Scientist: The target is ferrous iron transport protein A from Caulobacteraceae: MSNVIQLSEARVGDRGVITHVGGGRMGEHDSELERRLLELGFVEGAQVHLIHQGIVRRDPIALRVDDMTVALRRREAANLTIQLNGPFAEAAE

The starting nanobody, numbered sequentially along its chain, is: QVQLQESGGGLVQPGGSLRLSCAASGRASSDDVYGWFRQAPGKGREFVASILEIVNIIDYTDSVKGRFTISRDNAKNTMYLQMNNLKPEDTATYYCARFRLGYGNSFDSPYAHWGQGTQVTVSS

Predicted complex (target, then binder):
Amino acid sequence: MSNVIQLSEARVGDRGVITHVGGGRMGEHDSELERRLLELGFVEGAQVHLIHQGIVRRDPIALRVDDMTVALRRREAANLTIQLNGPFAEAAE
Amino acid sequence: QVQLQESGGGLVQPGGSLRLSCAASGRASSDDVYGWFRQAPGKGREFVASILEIVNIIDYTDSVKGRFTISRDNAKNTMYLQMNNLKPEDTATYYCARFRLGYGNSFDSPYAHWGQGTQVTVSS
């Protein structure tokens, strides 16, 4: 039913809605990263779409957040919890 | 529909350099992924380099790192591959490609657009 993951675990093509920002340890380091993510538009309720990744190491990832394109390292994306959307029918035939 | 045209291939001695160009015509977007691939006789196509311009994500296969540089000129809608210190194993037909974003790796996508290819031969 609910398919909730850290964004760091997403595959190219996945879409979802941010349900939580934060997920690191209780520490001030996490607060700075969380502020930067919020400034980039990663807020609860925002739609995200993983559109590309580095070919060799799968890092960094390119994300569409609402109408903006943003690059993150997967370590940074681990601080974003998303609920995956159901399969979006892509033309694949 | 994007049309892709490669140029710049040729015959070069080991250690030499070439610069390949890929001119894109028709509709192209800065948030598409562009890449170079190569295919030696009797082998499958292999990834060489890619660039996603809008966020400057650049990637290379291990065997060309430090020798090849991919770049893009937005104003000219042209992508380049600067190939230095060429080796006989770099001999192949080089294709530029534009990949449609979607499920899985873009190399596996049936929606990729490909150029016609340009021959690079590294031989003494």
């Amino acid at each position: 039913m609910s398919n909730v993951i850290q964004l760091s675990e997403a595959r190219v093509g996945d879409r979802g809605v941010i349900t939580h920002v934060g997920g690191g340890r209780m520490g001030e380091h996490d607060s700075e990263l969380e502020r930067r993510l919020l400034e980039l538009g990663f807020v609860e309720g925002a739609q995200v779409h993983l559109i590309h990744q580095g070919i060799v190491r799968r890092d960094p990832i390119a994300l569409r957040v609402d109408d903006m394109t943003v690059a993150l390292r997967r370590r940074e994306a681990a601080n974003l919890t998303i609920q995956l959307n159901g399969p979006f029918a892509e033309a694949a035939e | 529909q994007v049309q892709l045209q490669e140029s710049g291939g040729g015959l070069v001695q080991p250690g030499g350099s070439l610069r390949l160009s890929c001119a894109a015509s028709g509709r192209a977007s800065s948030d598409d992924v562009y890449g170079w691939f190569r295919q030696a006789p009797g082998k499958g196509r292999e990834f060489v380099a890619s660039i996603l311009e809008i966020v400057n994500i650049i990637d290379y296969t291990d065997s060309v790192k430090g020798r090849f540089t991919i770049s893009r000129d937005n104003a000219k809608n042209t992508m380049y591959l600067q190939m230095n210190n060429l080796k006989p194993e770099d001999t192949a037909t080089y294709y530029c490609a534009r990949f449609r974003l979607g499920y899985g790796n873009s190399f596996d996508s049936p929606y990729a657009h490909w150029g016609q290819g340009t021959q690079v031969t590294v031989s003494s």

How does it sit?

Colleague: CDR2 lies across the target's strands around His52 and Thr69 to Ala71, and reaches its Gly54 to Val56 loop. CDR3 touches target Ile51, His52 and Ile55, while Asp31 in CDR1 pairs with target Arg64. Every structure and binding change here is a model's prediction, not an observation.

Scientist: What does Asp59Ser do in CDR2?

Colleague: It is a large predicted loss. Asp59 rests on the target loop and hydrogen bonds to the backbone of its Ile55 and Val56. The mutant has no reliable pose, perhaps because serine is too short to make those bonds.

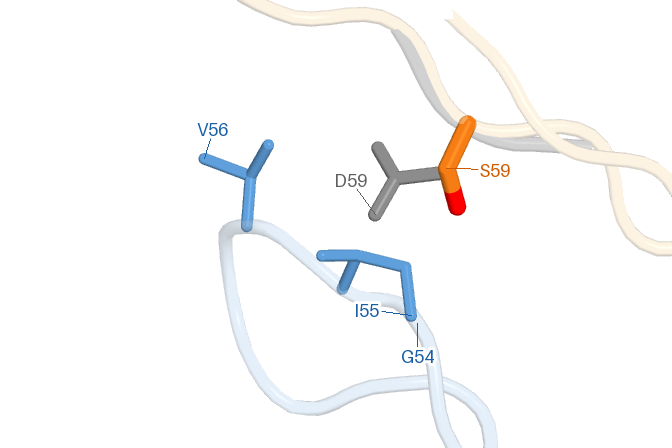
Asp59Ser overlaid on the earlier pose by target Gly54 to Val56, with the old side chain gray, the new orange and the target blue. Only one of the repeated predictions is pictured each time, with dashes for its possible hydrogen bonds; the description keeps to bonds found in a majority of the models.

Scientist: And Ile57Met, nearby?

Colleague: That is computed to be favorable and becomes the incumbent, the best design so far. Methionine keeps isoleucine's contacts with target His52, Pro60 and Ala62, trading Ala71 for Gln53. A flexible, unbranched chain may fit this surface better.

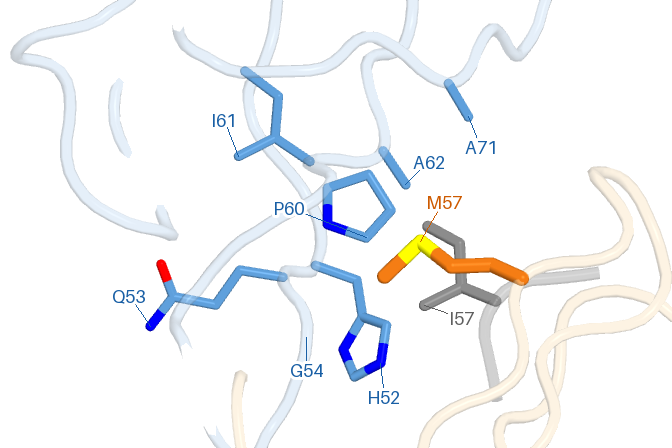
Ile57Met among target His52, Gln53, Pro60, Ala62 and Ala71.

Scientist: What about Leu101Pro in CDR3?

Colleague: A predicted gain, and it carries forward. Proline stays on target Ile51 but leaves His52. Binder Gly102 gains a backbone hydrogen bond with Ile51, and Met57 reaches target Ile61, though Asn105 loses target Val12. Proline may hold the loop in a useful shape.

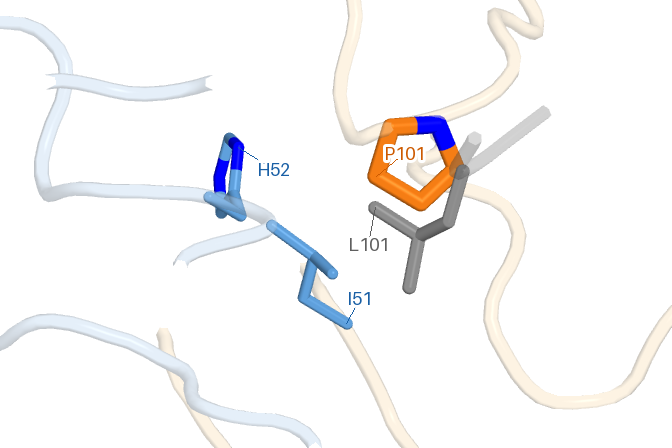
Leu101Pro beside target Ile51 and His52.

Scientist: Next door, Gly102Trp?

Colleague: It is computed to be unfavorable. The backbone bond to target Ile51 goes, and tryptophan only grazes target Arg15, His49 and Glu90, apparently finding no pocket for its rings.

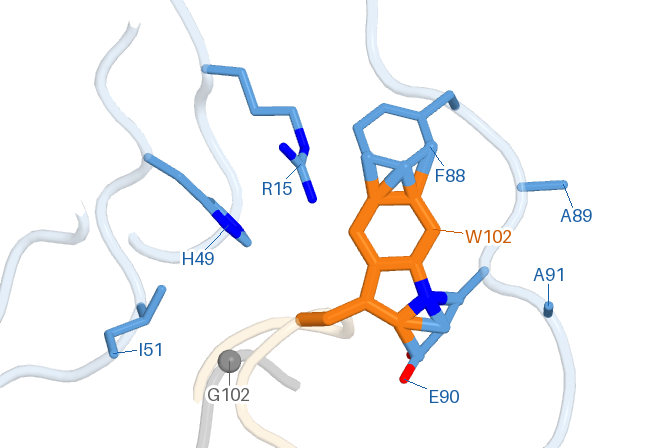
Gly102Trp near target Arg15, His49, Ile51 and Glu90.

Scientist: How does Ser50Leu fare in CDR2?

Colleague: The predicted loss is large. Serine just brushes target Ile55, and with leucine the model cannot place the binder reliably. There may be too little room for the larger side chain.

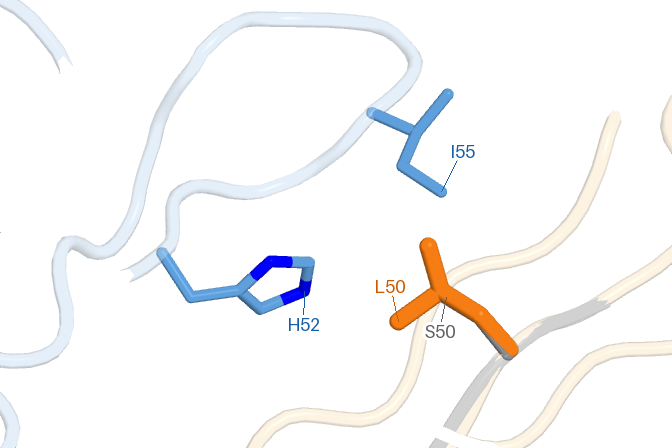
Ser50Leu overlaid on the earlier pose near target His52 and Ile55.

Scientist: Take Asp59Phe/Gly102Ser together.

Colleague: The pair is computed to be strongly unfavorable, with no dependable pose. Phenylalanine cannot make Asp59's hydrogen bonds to the target loop, which fits the Asp59Ser result. But Gly102 was bonded to target Ile51, so either substitution could contribute.

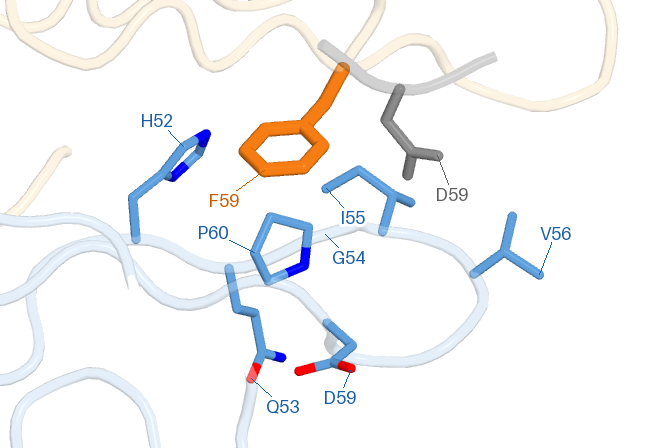
Asp59Phe beside the target stretch from His52 to Val56.

Scientist: What happens with Gly104Ser in CDR3?

Colleague: It gives a predicted gain and is kept. Both residues only skim target Val12. Elsewhere, the Gly102 backbone bonds to target His49 and Phe107 settles on target Ile55, while Met57 leaves target Ile61. Serine may help indirectly by limiting the loop's flexibility.

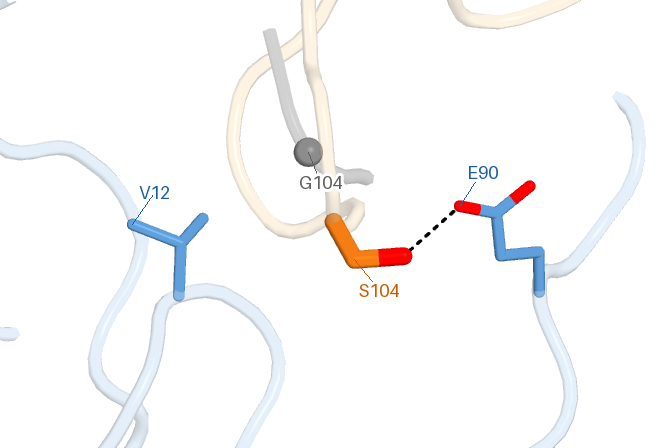
Gly104Ser near target Val12 and Glu90.

Scientist: And Tyr103Arg?

Colleague: A predicted loss. Tyrosine lightly touches target Val12, and arginine adds only a faint contact with target Gly13. Met57 regains target Ile61, but Gly102 loses its bond to target His49, suggesting a disturbed loop.

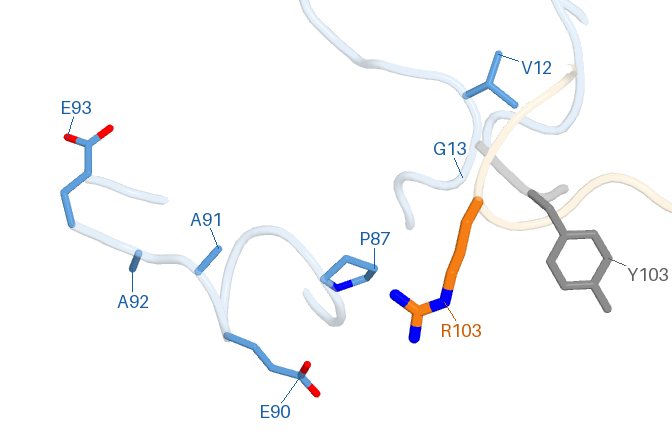
Tyr103Arg near target Val12, Gly13 and Glu90 to Glu93.

Scientist: Back in CDR2, Met57Arg?

Colleague: That brings a large predicted loss and no trustworthy pose. Methionine lies against target His52, Gln53, Pro60 and Ala62, where burying a charge would probably be costly.

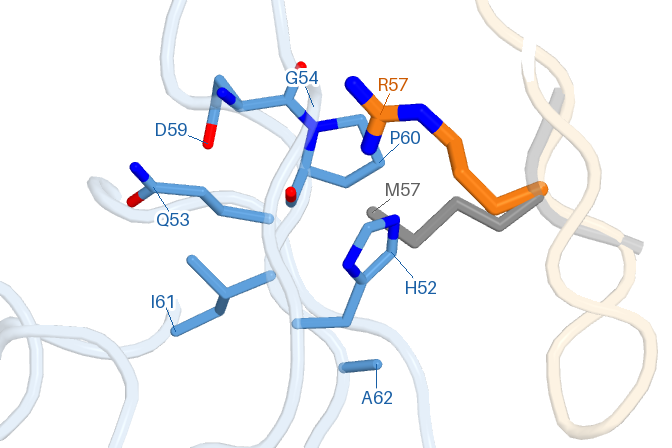
Met57Arg overlaid on the earlier pose among target His52, Gln53, Pro60 and Ala62.

Scientist: What does Tyr103Asp do?

Colleague: It is computed to be unfavorable. Aspartate grazes target Val12 and Ile51, while Gly102's bond to target His49 and Asp59's packing on target Gly54 both go. Since neither charge helps, the tyrosine ring itself may matter.

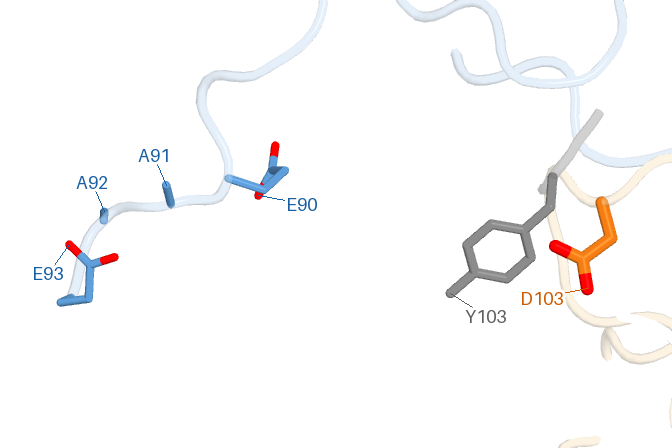
Tyr103Asp near target Glu90 to Glu93.

Scientist: And Ser104Asp?

Colleague: Also a predicted loss. The light touch on target Val12 remains, and Asn105 gains a hydrogen bond to target His52, but the same Gly102 and Asp59 contacts disappear. A negative charge may sit poorly near target Glu90.

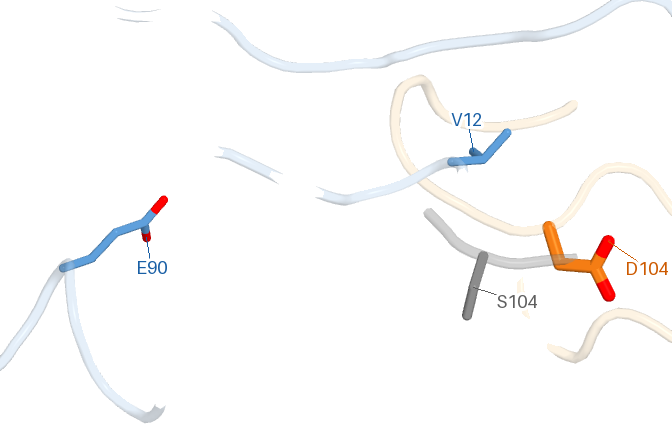
Ser104Asp near target Val12 and Glu90.

Scientist: How about Tyr103Leu/Ser106Arg?

Colleague: Together they are computed to be unfavorable. Both original residues brush target Val12, and neither replacement keeps a stable contact. Their effects cannot be separated.

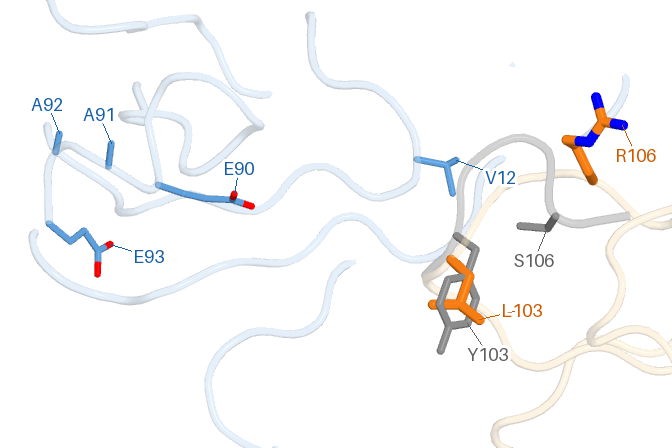
Tyr103Leu/Ser106Arg near target Val12 and Glu90 to Glu93.

Scientist: What of Val55Phe in CDR2?

Colleague: A large predicted loss, leaving the pose uncertain. Valine nestles against the target strand at Thr69, Val70 and Ala71, a fit probably too close for a phenyl ring.

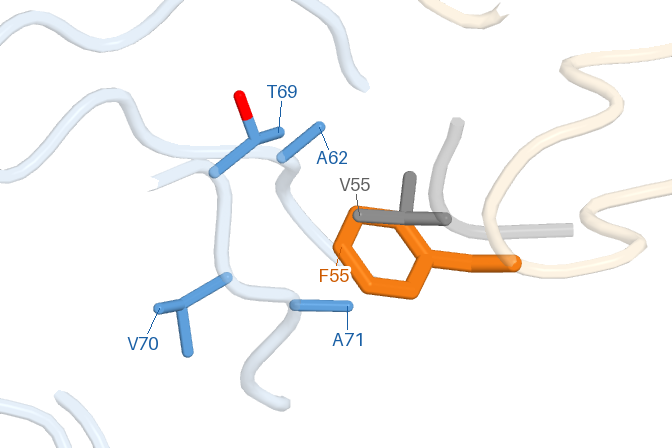
Val55Phe beside target Ala62 and Thr69 to Ala71.

Scientist: And Gly102Tyr?

Colleague: It is computed to be strongly unfavorable. Glycine's backbone bonds to target His49 and Ile51 vanish, and tyrosine finds no lasting contact, although Asp31 bonds to target Thr69 and Met57 reaches target Ile61. Like tryptophan, this large aromatic seems hard to accommodate.

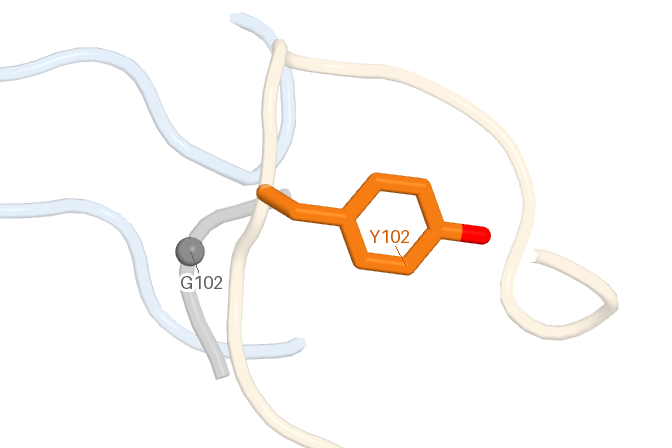
Gly102Tyr with the old binder overlaid on the new pose and no target residue close enough to draw.

Scientist: In CDR1, what about Asp31Glu/Asp32Tyr?

Colleague: The pair yields a predicted gain and joins the incumbent. Asp31 had been only grazing target Arg64, whereas the longer glutamate forms a salt bridge. Position 32 has no consistent contact before or after. The bridge is a plausible cause, but neither substitution is tested alone.

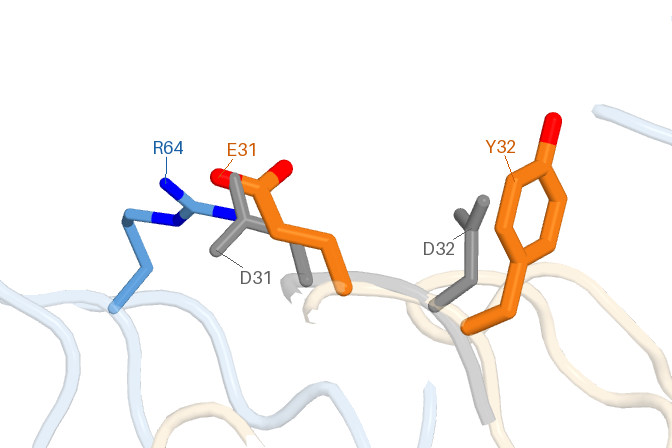
Asp31Glu/Asp32Tyr near target Arg64.

Scientist: What does Arg100Asn do in CDR3?

Colleague: It is computed to be about neutral, so the incumbent stays. Arginine only skims target Glu93 and asparagine loses that touch, suggesting the charge contributes little.

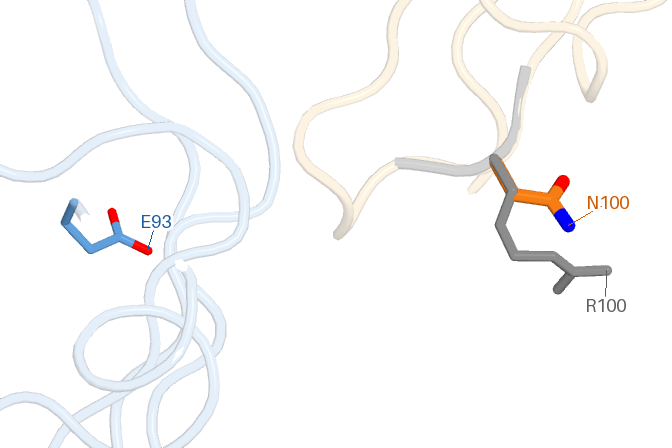
Arg100Asn near target Glu93.

Scientist: And Ser30Asp in CDR1?

Colleague: The prediction is essentially unchanged, and it is not kept. Neither residue engages the target in any lasting way.

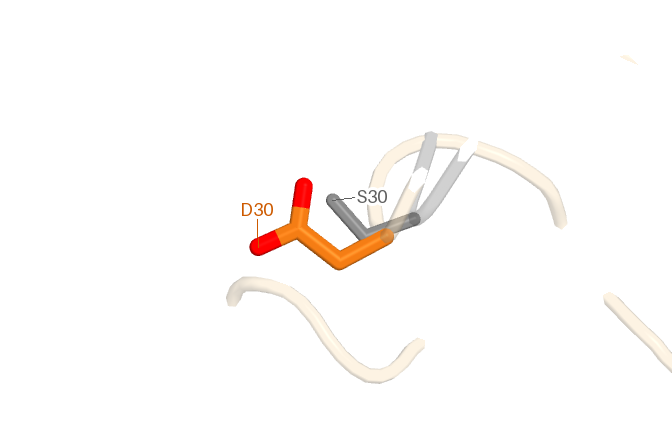
Ser30Asp with no target residue close enough to draw.

Scientist: What about Arg100His/Gly102Ile?

Colleague: That is a predicted gain and becomes the incumbent. Histidine packs against target Glu93, which arginine only brushed. Isoleucine gives up glycine's bonds to target His49 and Ile51 and leans on target Arg64 instead. Tyr32 now packs against and hydrogen bonds to Glu93, and Tyr103 pairs its backbone with target Ala91. So those glycine bonds appear replaceable, though neither substitution can be credited alone.

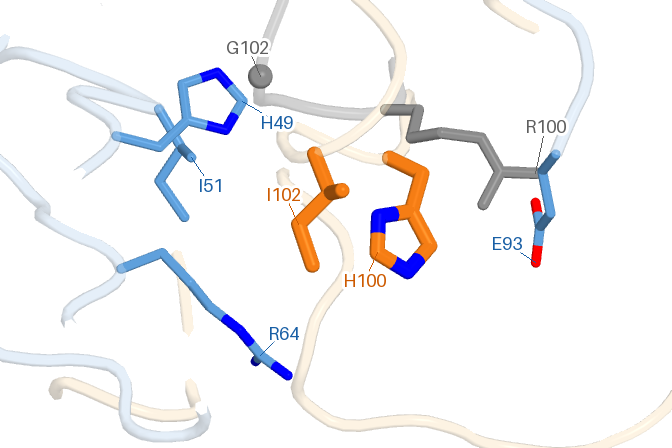
Arg100His/Gly102Ile among target His49, Ile51, Arg64 and Glu93.

Scientist: Which design is best overall?

Colleague: That one, carrying Asp31Glu/Asp32Tyr/Ile57Met/Arg100His/Leu101Pro/Gly102Ile/Gly104Ser. It has a confidently modelled interface and a large predicted gain over the start: QVQLQESGGGLVQPGGSLRLSCAASGRASSEYVYGWFRQAPGKGREFVASILEIVNMIDYTDSVKGRFTISRDNAKNTMYLQMNNLKPEDTATYYCARFHPIYSNSFDSPYAHWGQGTQVTVSS

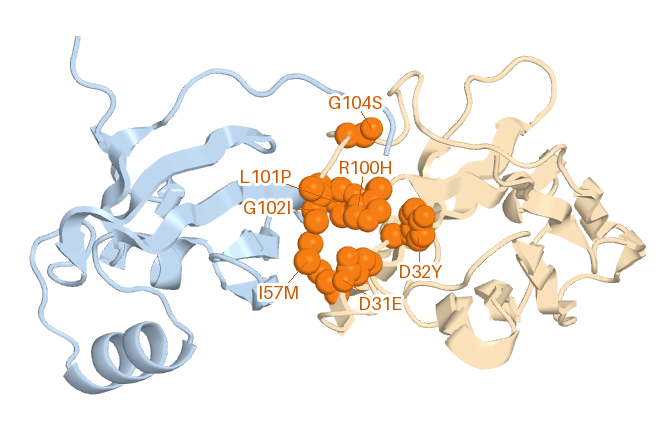
The final complex, with the target pale blue, the binder pale orange and the changed side chains as orange spheres.

Scientist: So what does this target want from a binder?

Colleague: The predictions favor a closely fitted CDR2: aspartate at 59 bonding to the backbone of target Ile55 and Val56, methionine at 57 over target His52 and Pro60, compact valine at 55 on the target's Thr69 strand, and small serine at 50. Binder Val33 and Leu52 also cover His52, and framework Phe47 rests on the target loop.

In CDR3 they favor proline at 101 against target Ile51, tyrosine at 103 and serine at 104, plus His100 and Ile102 as a pair. Tyr32, His100, Tyr103, Asn105, Ser109 and Tyr111 together hold the target's tail from Glu90 to Glu93. Glu31 comes with Tyr32, though its salt bridge is not among the final contacts.

They argue against replacing Asp59, adding bulk at 50 or 55, placing large aromatics at 102, and introducing arginine at 57, either charge at 103 or aspartate at 104.